A histidine on a helix, with a leucine, a phenylalanine and a valine as neighbours, is the landmark of this site on a VOC domain-containing protein from unclassified Candidatus Omnitrophota. Charged side chains flank this largely nonpolar patch, and the site extends to the end of another helix and the glycine-containing loop that follows it.

The target sequence, which may be a single domain of the protein: MRFGHVAITVSDLERSELFYEHVFGFLRIDKIRDKEFTISIMKKDGIVLELFSALNSLSFPGYRKNLETDLRTCGVKHFAFSVDDIEKEYNRLKDKGVEFLTGIKSLNAKTRYFFIRDPDGIFIEIVQDNE

The binder is a nanobody (VHH), numbered sequentially and not by an antibody scheme, and it starts as: QVQLQESGGGLVQPGGSLRLSCAASGFSISRYLMGWFRQAPGKEREFVAASSSVIGGTNYADSVKGRFTISTDNAKNTVYLQMNSLNSGDTAVYYCAAAKDLTLGRTSEKYYDYWGQGTQVTVSS

Predicted structure:
């Protein structure tokens, strides 16, 4: 058994494809369509992200758009990318113009992190762990 | 064919306002970094503002922050520049531009791939 993918529902499929391609270098490798859903399969370095576009999708709830209240909400929280140099990644993402929730913070003596938002307000963590 | 056509320029009094429009054809502005540049007589073309519908952010030159607002209407494939509190330093030809690279922090004209023909803004004192 191995980790397969993360799936998210997005409000504008093309916008989200372009966001994950431009910001993180994902490439769409497949698109699956049926009457109620379109699913883009995005891949980078063995990581699979599935973008769902649903007919009549429900809005991302307001209490999940705030990091503190989202952390208290039962269910899947966010996903994260581990990086070798968090300052370099922070500056790269700042130059691209993405929305930051936080500056660089320490979780503990070995782990630093920050959060950004995707186009639908989904939280993405960037994390650096010292070995 | 890719085309950008500016409109809305003209003569305005100091302290006045204008709204520029840029109609795009041959591509969707929702996929590009859209920008405004300006060129005063005898000067190099300079960055004014940029917007990305993909990233959702904007960038402004320091000289126009708080006075100018870039916006988009993706359904009309049109970019706007609302210019308020105009002064004589804003007199220039204003150009609409588009870039395939969505990086908002890249403000040099060399990063933009497509250009309009420009519209004149004159602030008379």
């Amino acid at each position: 058994m191995r980790f397969g993918h993360v799936a998210i529902t997005v409000s504008d499929l093309e916008r989200s494809e372009l966001f994950y391609e431009h910001v993180f270098g994902f490439l769409r490798i497949d698109k699956i369509r049926d009457k109620e859903f379109t699913i883009s399969i995005m891949k980078k370095d063995g990581i699979v992200l599935e973008l769902f576009s649903a007919l009549n999708s429900l809005s991302f709830p307001g209490y999940r758009k705030n990091l503190e209240t989202d952390l208290r909400t039962c269910g899947v929280k966010h996903f994260a990318f581990s990086v070798d140099d968090i300052e370099k990644e922070y500056n790269r993402l700042k130059d691209k113009g993405v929305e930051f929730l936080t500056g660089i913070k320490s979780l503990n003596a070995k782990t630093r992190y920050f959060f950004i938002r995707d186009p639908d307000g989904i939280f993405i963590e960037i994390v650096q762990d010292n070995e | 064919q890719v085309q950008l056509q500016e409109s809305g320029g003209g003569l305005v009094q100091p302290g006045g306002s204008l709204r520029l429009s840029c109609a795009a054809s041959g591509f969707s502005i929702s996929r590009y970094l859209m920008g405004w540049f300006r060129q005063a007589p005898g000067k190099e073309r300079e960055f004014v503002a940029a917007s990305s519908s993909v990233i959702g952010g904007t960038n402004y030159a320091d000289s126009v922050k708080g006075r100018f607002t870039i916006s988009t209407d993706n359904a009309k494939n049109t970019v706007y520049l609302q210019m308020n509190s105009l002064n004589s330093g804003d007199t220039a030809v204003y150009y609409c531009a588009a870039a395939k690279d969505l990086t908002l922090g890249r403000t040099s004209e060399k990063y933009y791939d497509y250009w309009g023909q420009g519209t004149q803004v004159t602030v008379s004192s």

All structures and outcomes here are computed predictions, and none has been tested at the bench.

In the starting model, Arg31 of the binder's CDR1 forms a salt bridge with target Glu14 and lies against that residue and Leu18. In CDR2, Ser53 and Val54 make backbone hydrogen bonds to target Arg15, while Val54 and Ile55 cover nonpolar surface. CDR3, from Leu102 to Gly105, meets target His22 and the stretch from Asp95 to Gly97. Each trial edits the reference, meaning the best design so far, and is compared with it.

Trial 1, Arg31→Ile in CDR1, is predicted to impair binding. Isoleucine still touches target Glu14 and Leu18 and also reaches Arg15, but it has no charge for the salt bridge. The rest of the interface shifts too. Binder Ser30 gains a hydrogen bond to target Asp12 and binder Val54 settles against Arg15, while the CDR2 backbone hydrogen bonds to Arg15 disappear and binder Ile55 leaves target Phe19. The new contacts apparently do not repay the lost ones, and the starting design remains the reference.

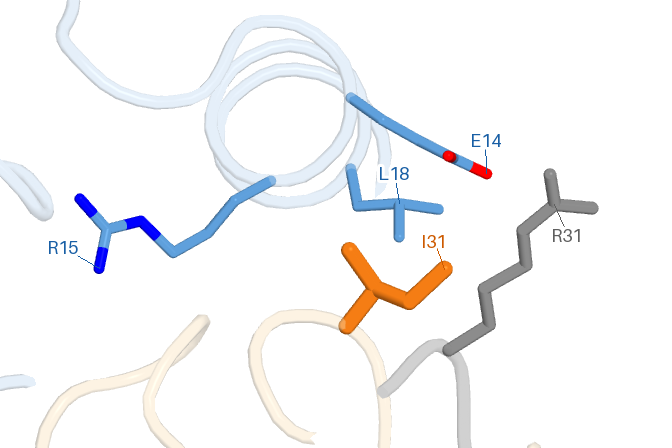
Arg31→Ile beside target Glu14, Arg15 and Leu18, with the old side chain in gray, the new one in orange and target residues in blue. Each close-up shows one of several predicted models, with close polar atoms joined by dashes; the text goes by what most predictions agree on, which may be fewer bonds.

In trial 2, Leu104→Phe in CDR3 underperforms by a wide margin in silico. The leucine rests on target Gly97, where the absence of a side chain lets it approach the main chain closely. With phenylalanine, the nanobody cannot be placed reliably on the target, so there are no new contacts to inspect. A larger, rigid ring may fit this spot less well than a branched aliphatic tip. The edit is dropped.

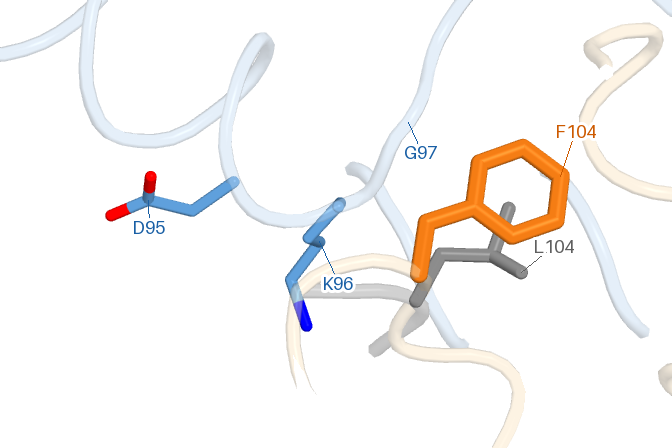
Leu104→Phe next to target Asp95, Lys96 and Gly97.

Trial 3 makes Leu104→Glu, which is predicted to impair binding severely. The leucine's contact with target Gly97 again gives way to an uncertain binding arrangement. Target Lys96 might look like a partner for a carboxylate, but Asp95 is also close, and pressing a charge against the main chain means stripping away its water. Either could contribute, and Leu104 stays.

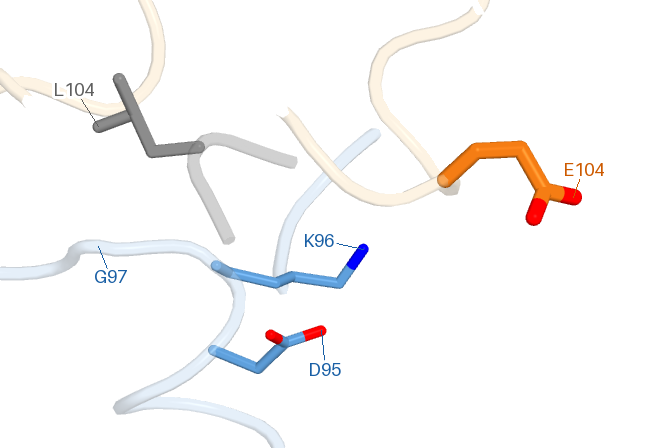
Leu104→Glu, laid onto the reference pose, with target Asp95, Lys96 and Gly97.

Leu102→Ile, the CDR3 edit of trial 4, underperforms the reference in silico. Both isomers lie against target His22, so the local contact does not explain the result. The visible loss is in CDR2, where binder Ser53 and Val54 give up their backbone hydrogen bonds to target Arg15. Moving the side chain's branch closer to the main chain may alter how the whole nanobody sits. The leucine is retained.

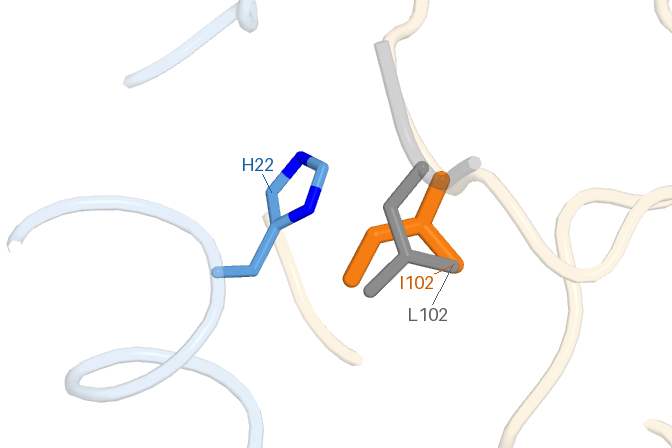
Leu102→Ile alongside target His22.

Trial 5, Ile55→Phe in CDR2, is predicted to impair binding greatly. The isoleucine spans the two parts of the site, touching target Phe19 on the helix and Gly97 and Val98 in the loop. The phenylalanine variant yields no dependable model of the complex. Although pairing with Phe19 is chemically plausible, the space between helix and loop is probably too tight for another ring, and the reference is unchanged.

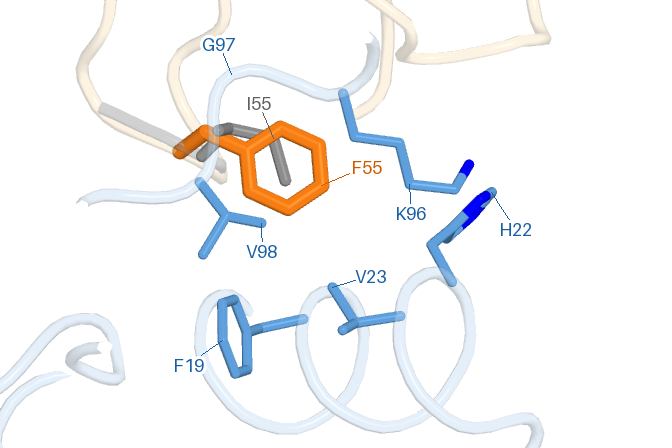
Ile55→Phe among target Phe19, His22, Val23, Lys96, Gly97 and Val98.

With Thr103→Asn in CDR3, trial 6 underperforms heavily in silico. Threonine sits against target Asp95 and Lys96 and hydrogen bonds to the lysine, whereas the variant has no well-defined placement. Asparagine can also form hydrogen bonds, but its polar atoms lie farther out and it lacks threonine's methyl group and branching. This suggests that shape matters here as well as polarity. The edit is not kept.

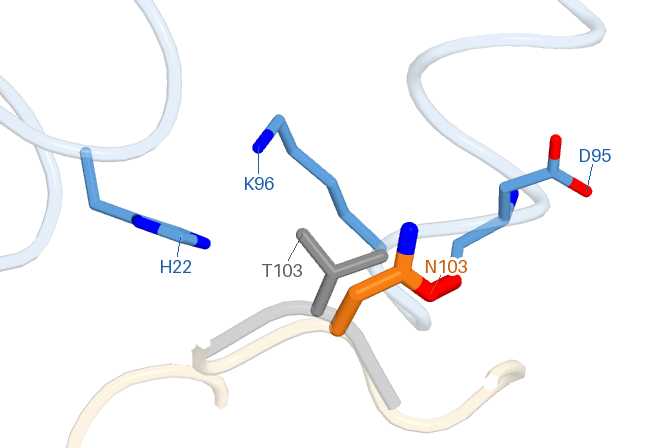
Thr103→Asn with target His22, Asp95 and Lys96.

Trial 7, Ser108→Asp, leaves predicted binding about the same. This position lies farther along CDR3, and neither residue makes a lasting contact with the target. The added negative charge seems to have nothing to attract or repel, and the reference keeps its serine.

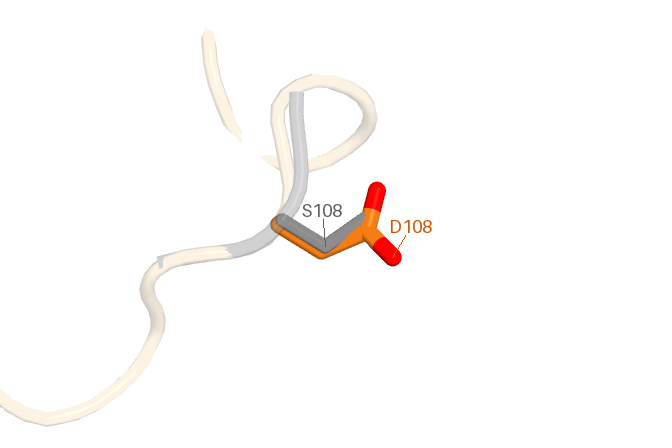
Ser108→Asp, with no target residue close enough to be drawn.

In trial 8, Ser28→Thr in CDR1 performs on a par with the reference in silico. The edit preserves the hydroxyl and adds a methyl group, but the position has no consistent target partner before or after. It is not carried forward.

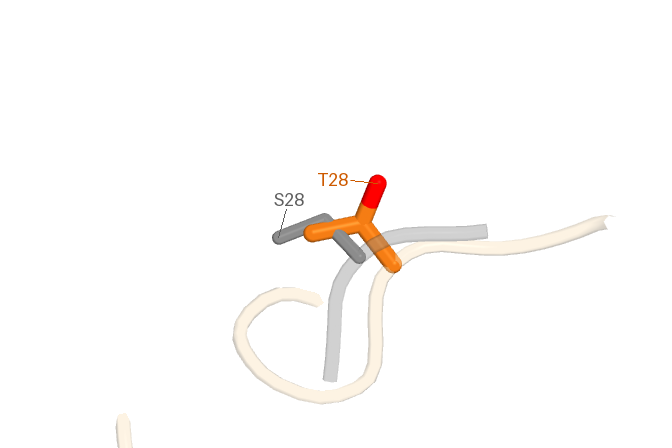
Ser28→Thr, with no target residue near enough to appear.

Trial 9, Arg31→Asn, is predicted to impair binding sharply. Arginine offers a charged tip to target Glu14 and a long stem that can lie along Leu18. Asparagine is short and neutral, and with it the nanobody finds no convincing position. Isoleucine, which lost the charge but kept the packing, did less harm, so a reasonable inference is that both parts of the arginine contribute. Arg31 stays.

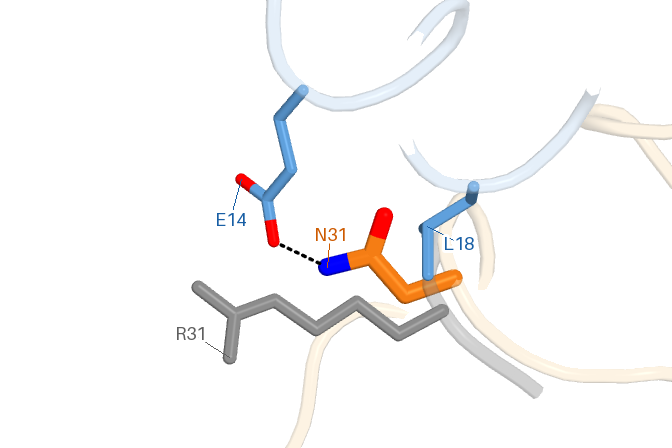
Arg31→Asn near target Glu14 and Leu18.

Val54→Trp in CDR2 makes trial 10 underperform by a large margin in silico. The valine nestles against target Leu18 and Phe19 while making a backbone hydrogen bond to Arg15. No trustworthy contacts can be assigned to the tryptophan. Its indole offers much more nonpolar surface, but likely cannot fit while the loop stays within hydrogen-bonding distance of the helix. The edit is discarded.

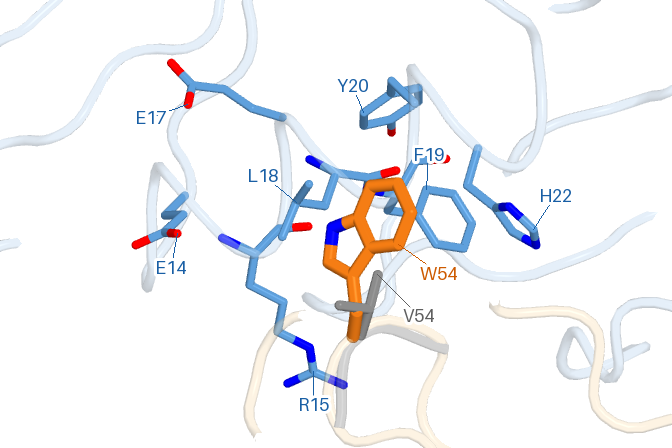
Val54→Trp, laid onto the reference pose, with target residues including Arg15, Leu18, Phe19 and His22.

Trial 11, Leu102→Ser, is predicted to impair binding strongly. Serine removes most of the hydrocarbon that meets target His22, and the complex is no longer modelled with confidence. Together with the milder loss from isoleucine, this suggests that the histidine ring needs a nonpolar partner of some size, with leucine's shape the best of those tried. The reference stands.

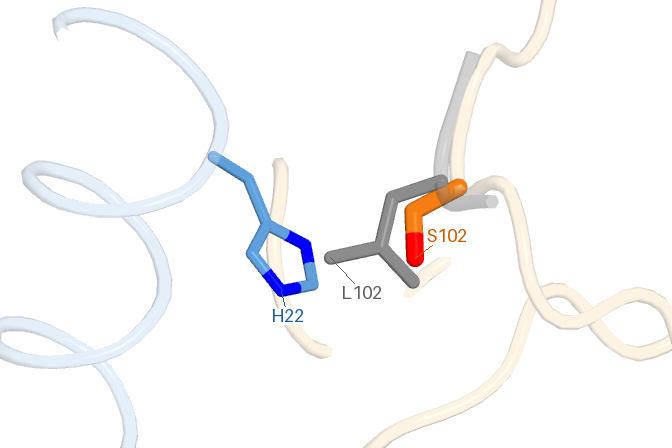
Leu102→Ser beside target His22.

In trial 12, Leu104→Gln underperforms severely in silico. Where leucine covered target Gly97, glutamine leaves the binding geometry unresolved. Because glutamine resembles glutamate without the charge, repulsion from target Asp95 cannot be the whole story at this position. Loss of leucine's aliphatic shape is an explanation that fits phenylalanine, glutamate and glutamine alike. The starting design is still the reference.

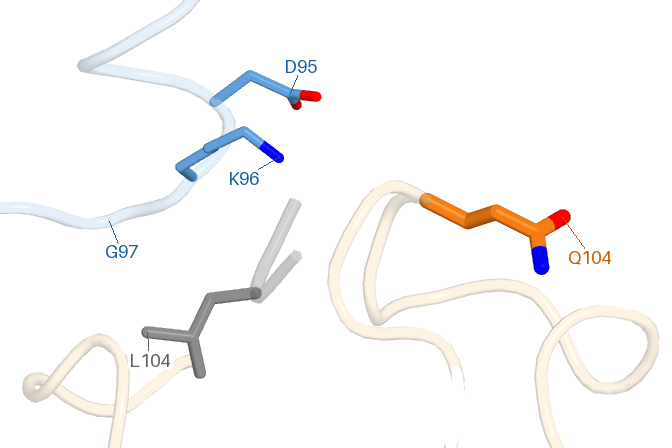
Leu104→Gln, laid onto the reference pose, next to target Asp95, Lys96 and Gly97.

Trial 13, Ser53→Leu in CDR2, is predicted to improve binding. The backbone hydrogen bond to target Arg15 survives, as it does not need the serine hydroxyl. Leucine adds no steady contact of its own, and binder Arg31 loses its packing against target Glu14 while keeping the salt bridge. The contacts therefore do not explain the gain. The edit is carried forward, and the Leu53 design becomes the reference.

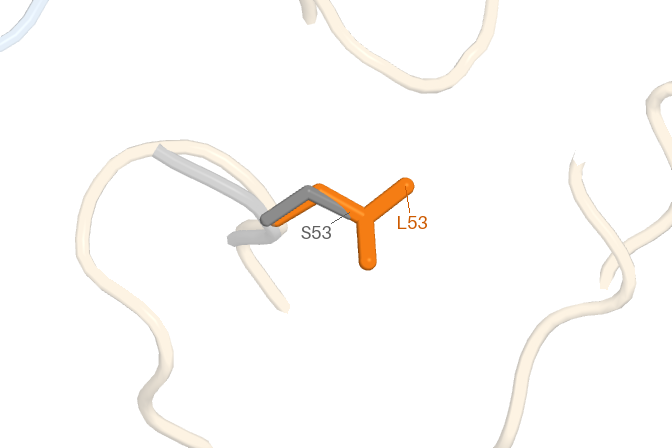
Ser53→Leu, with no target residue within drawing range.

Trial 14, Leu53→Phe, outperforms this new reference in silico. The backbone hydrogen bond to target Arg15 persists, and the side chain now lies against that arginine as well. Aromatic rings suit arginine, since they can cover its aliphatic stem or interact with its flat, positively charged end. The added contact plausibly accounts for this step, though not for the earlier gain with leucine. The Phe53 design takes over as the reference.

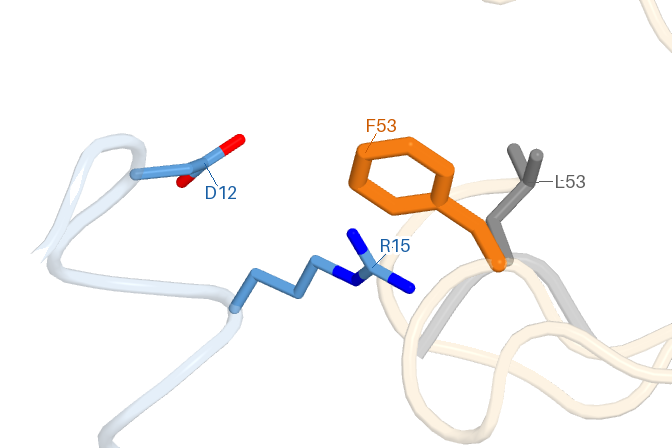
Leu53→Phe with target Asp12 and Arg15.

Trial 15, Leu104→His, is predicted to impair binding greatly. In the current reference, the leucine rests on target Gly97 and also forms a main-chain hydrogen bond with the backbone of Lys96. The histidine variant has no reliable docking position. A polar ring seems no better a substitute for leucine's shape than the earlier replacements, even with Phe53 present, and the edit is dropped.

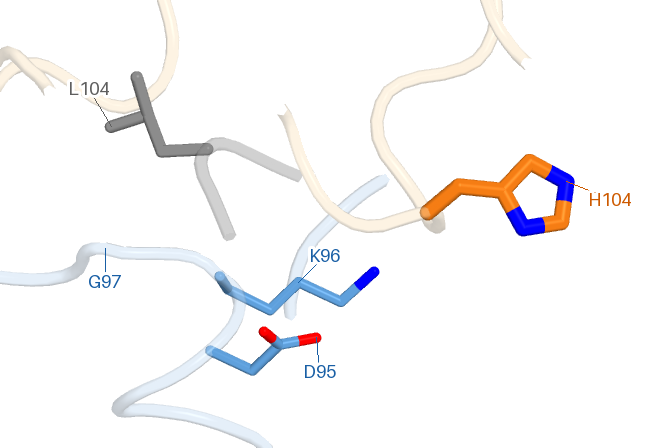
Leu104→His, laid onto the reference pose, near target Asp95, Lys96 and Gly97.

The best design overall is that of trial 14, which differs from the start only by Ser53→Phe and outperforms it in silico. Its interface is predicted with moderate confidence, and its sequence is: QVQLQESGGGLVQPGGSLRLSCAASGFSISRYLMGWFRQAPGKEREFVAASSFVIGGTNYADSVKGRFTISTDNAKNTVYLQMNSLNSGDTAVYYCAAAKDLTLGRTSEKYYDYWGQGTQVTVSS

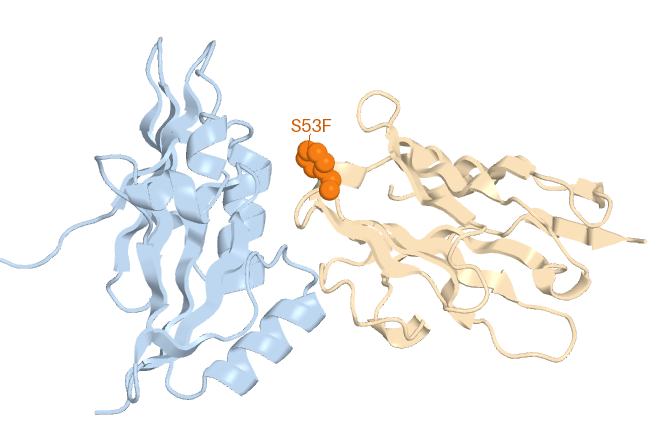
The whole final complex, with the target in pale blue, the binder in pale orange and the changed side chain, Phe53, as orange spheres.

For this target, the predictions favor a binder that meets the charged part of the helix with an arginine and an aromatic ring. Binder Arg31 supplies both a salt bridge to target Glu14 and packing against Leu18. Binder position 53 is the only one tried where extra bulk helps, with leucine preferred to serine and phenylalanine, lying against target Arg15, preferred to leucine. The CDR2 backbone hydrogen bonds to Arg15 appear worth preserving, since the variants seen to lose them fare worse.

Across the rest of the site, the predictions favor compact, branched side chains. In the final model, binder Val54 covers target Leu18 and Phe19, binder Ile55 meets target His22, Gly97 and Val98, and binder Leu102 also leans on His22. Binder Thr103 touches target Asp95 and hydrogen bonds to Lys96, and binder Leu104 lies over target Gly97. The main chain of binder Leu104 and Gly105 pairs with that of target Lys96 and Asp95.

The changes to avoid, on these predictions, are large rings at binder positions 54 and 55, a shorter neutral residue at 31, a smaller or differently branched one at 102, asparagine at 103, and aromatic, polar or acidic replacements at 104. The edits tried at 28 and 108, away from the interface, make no clear computed difference.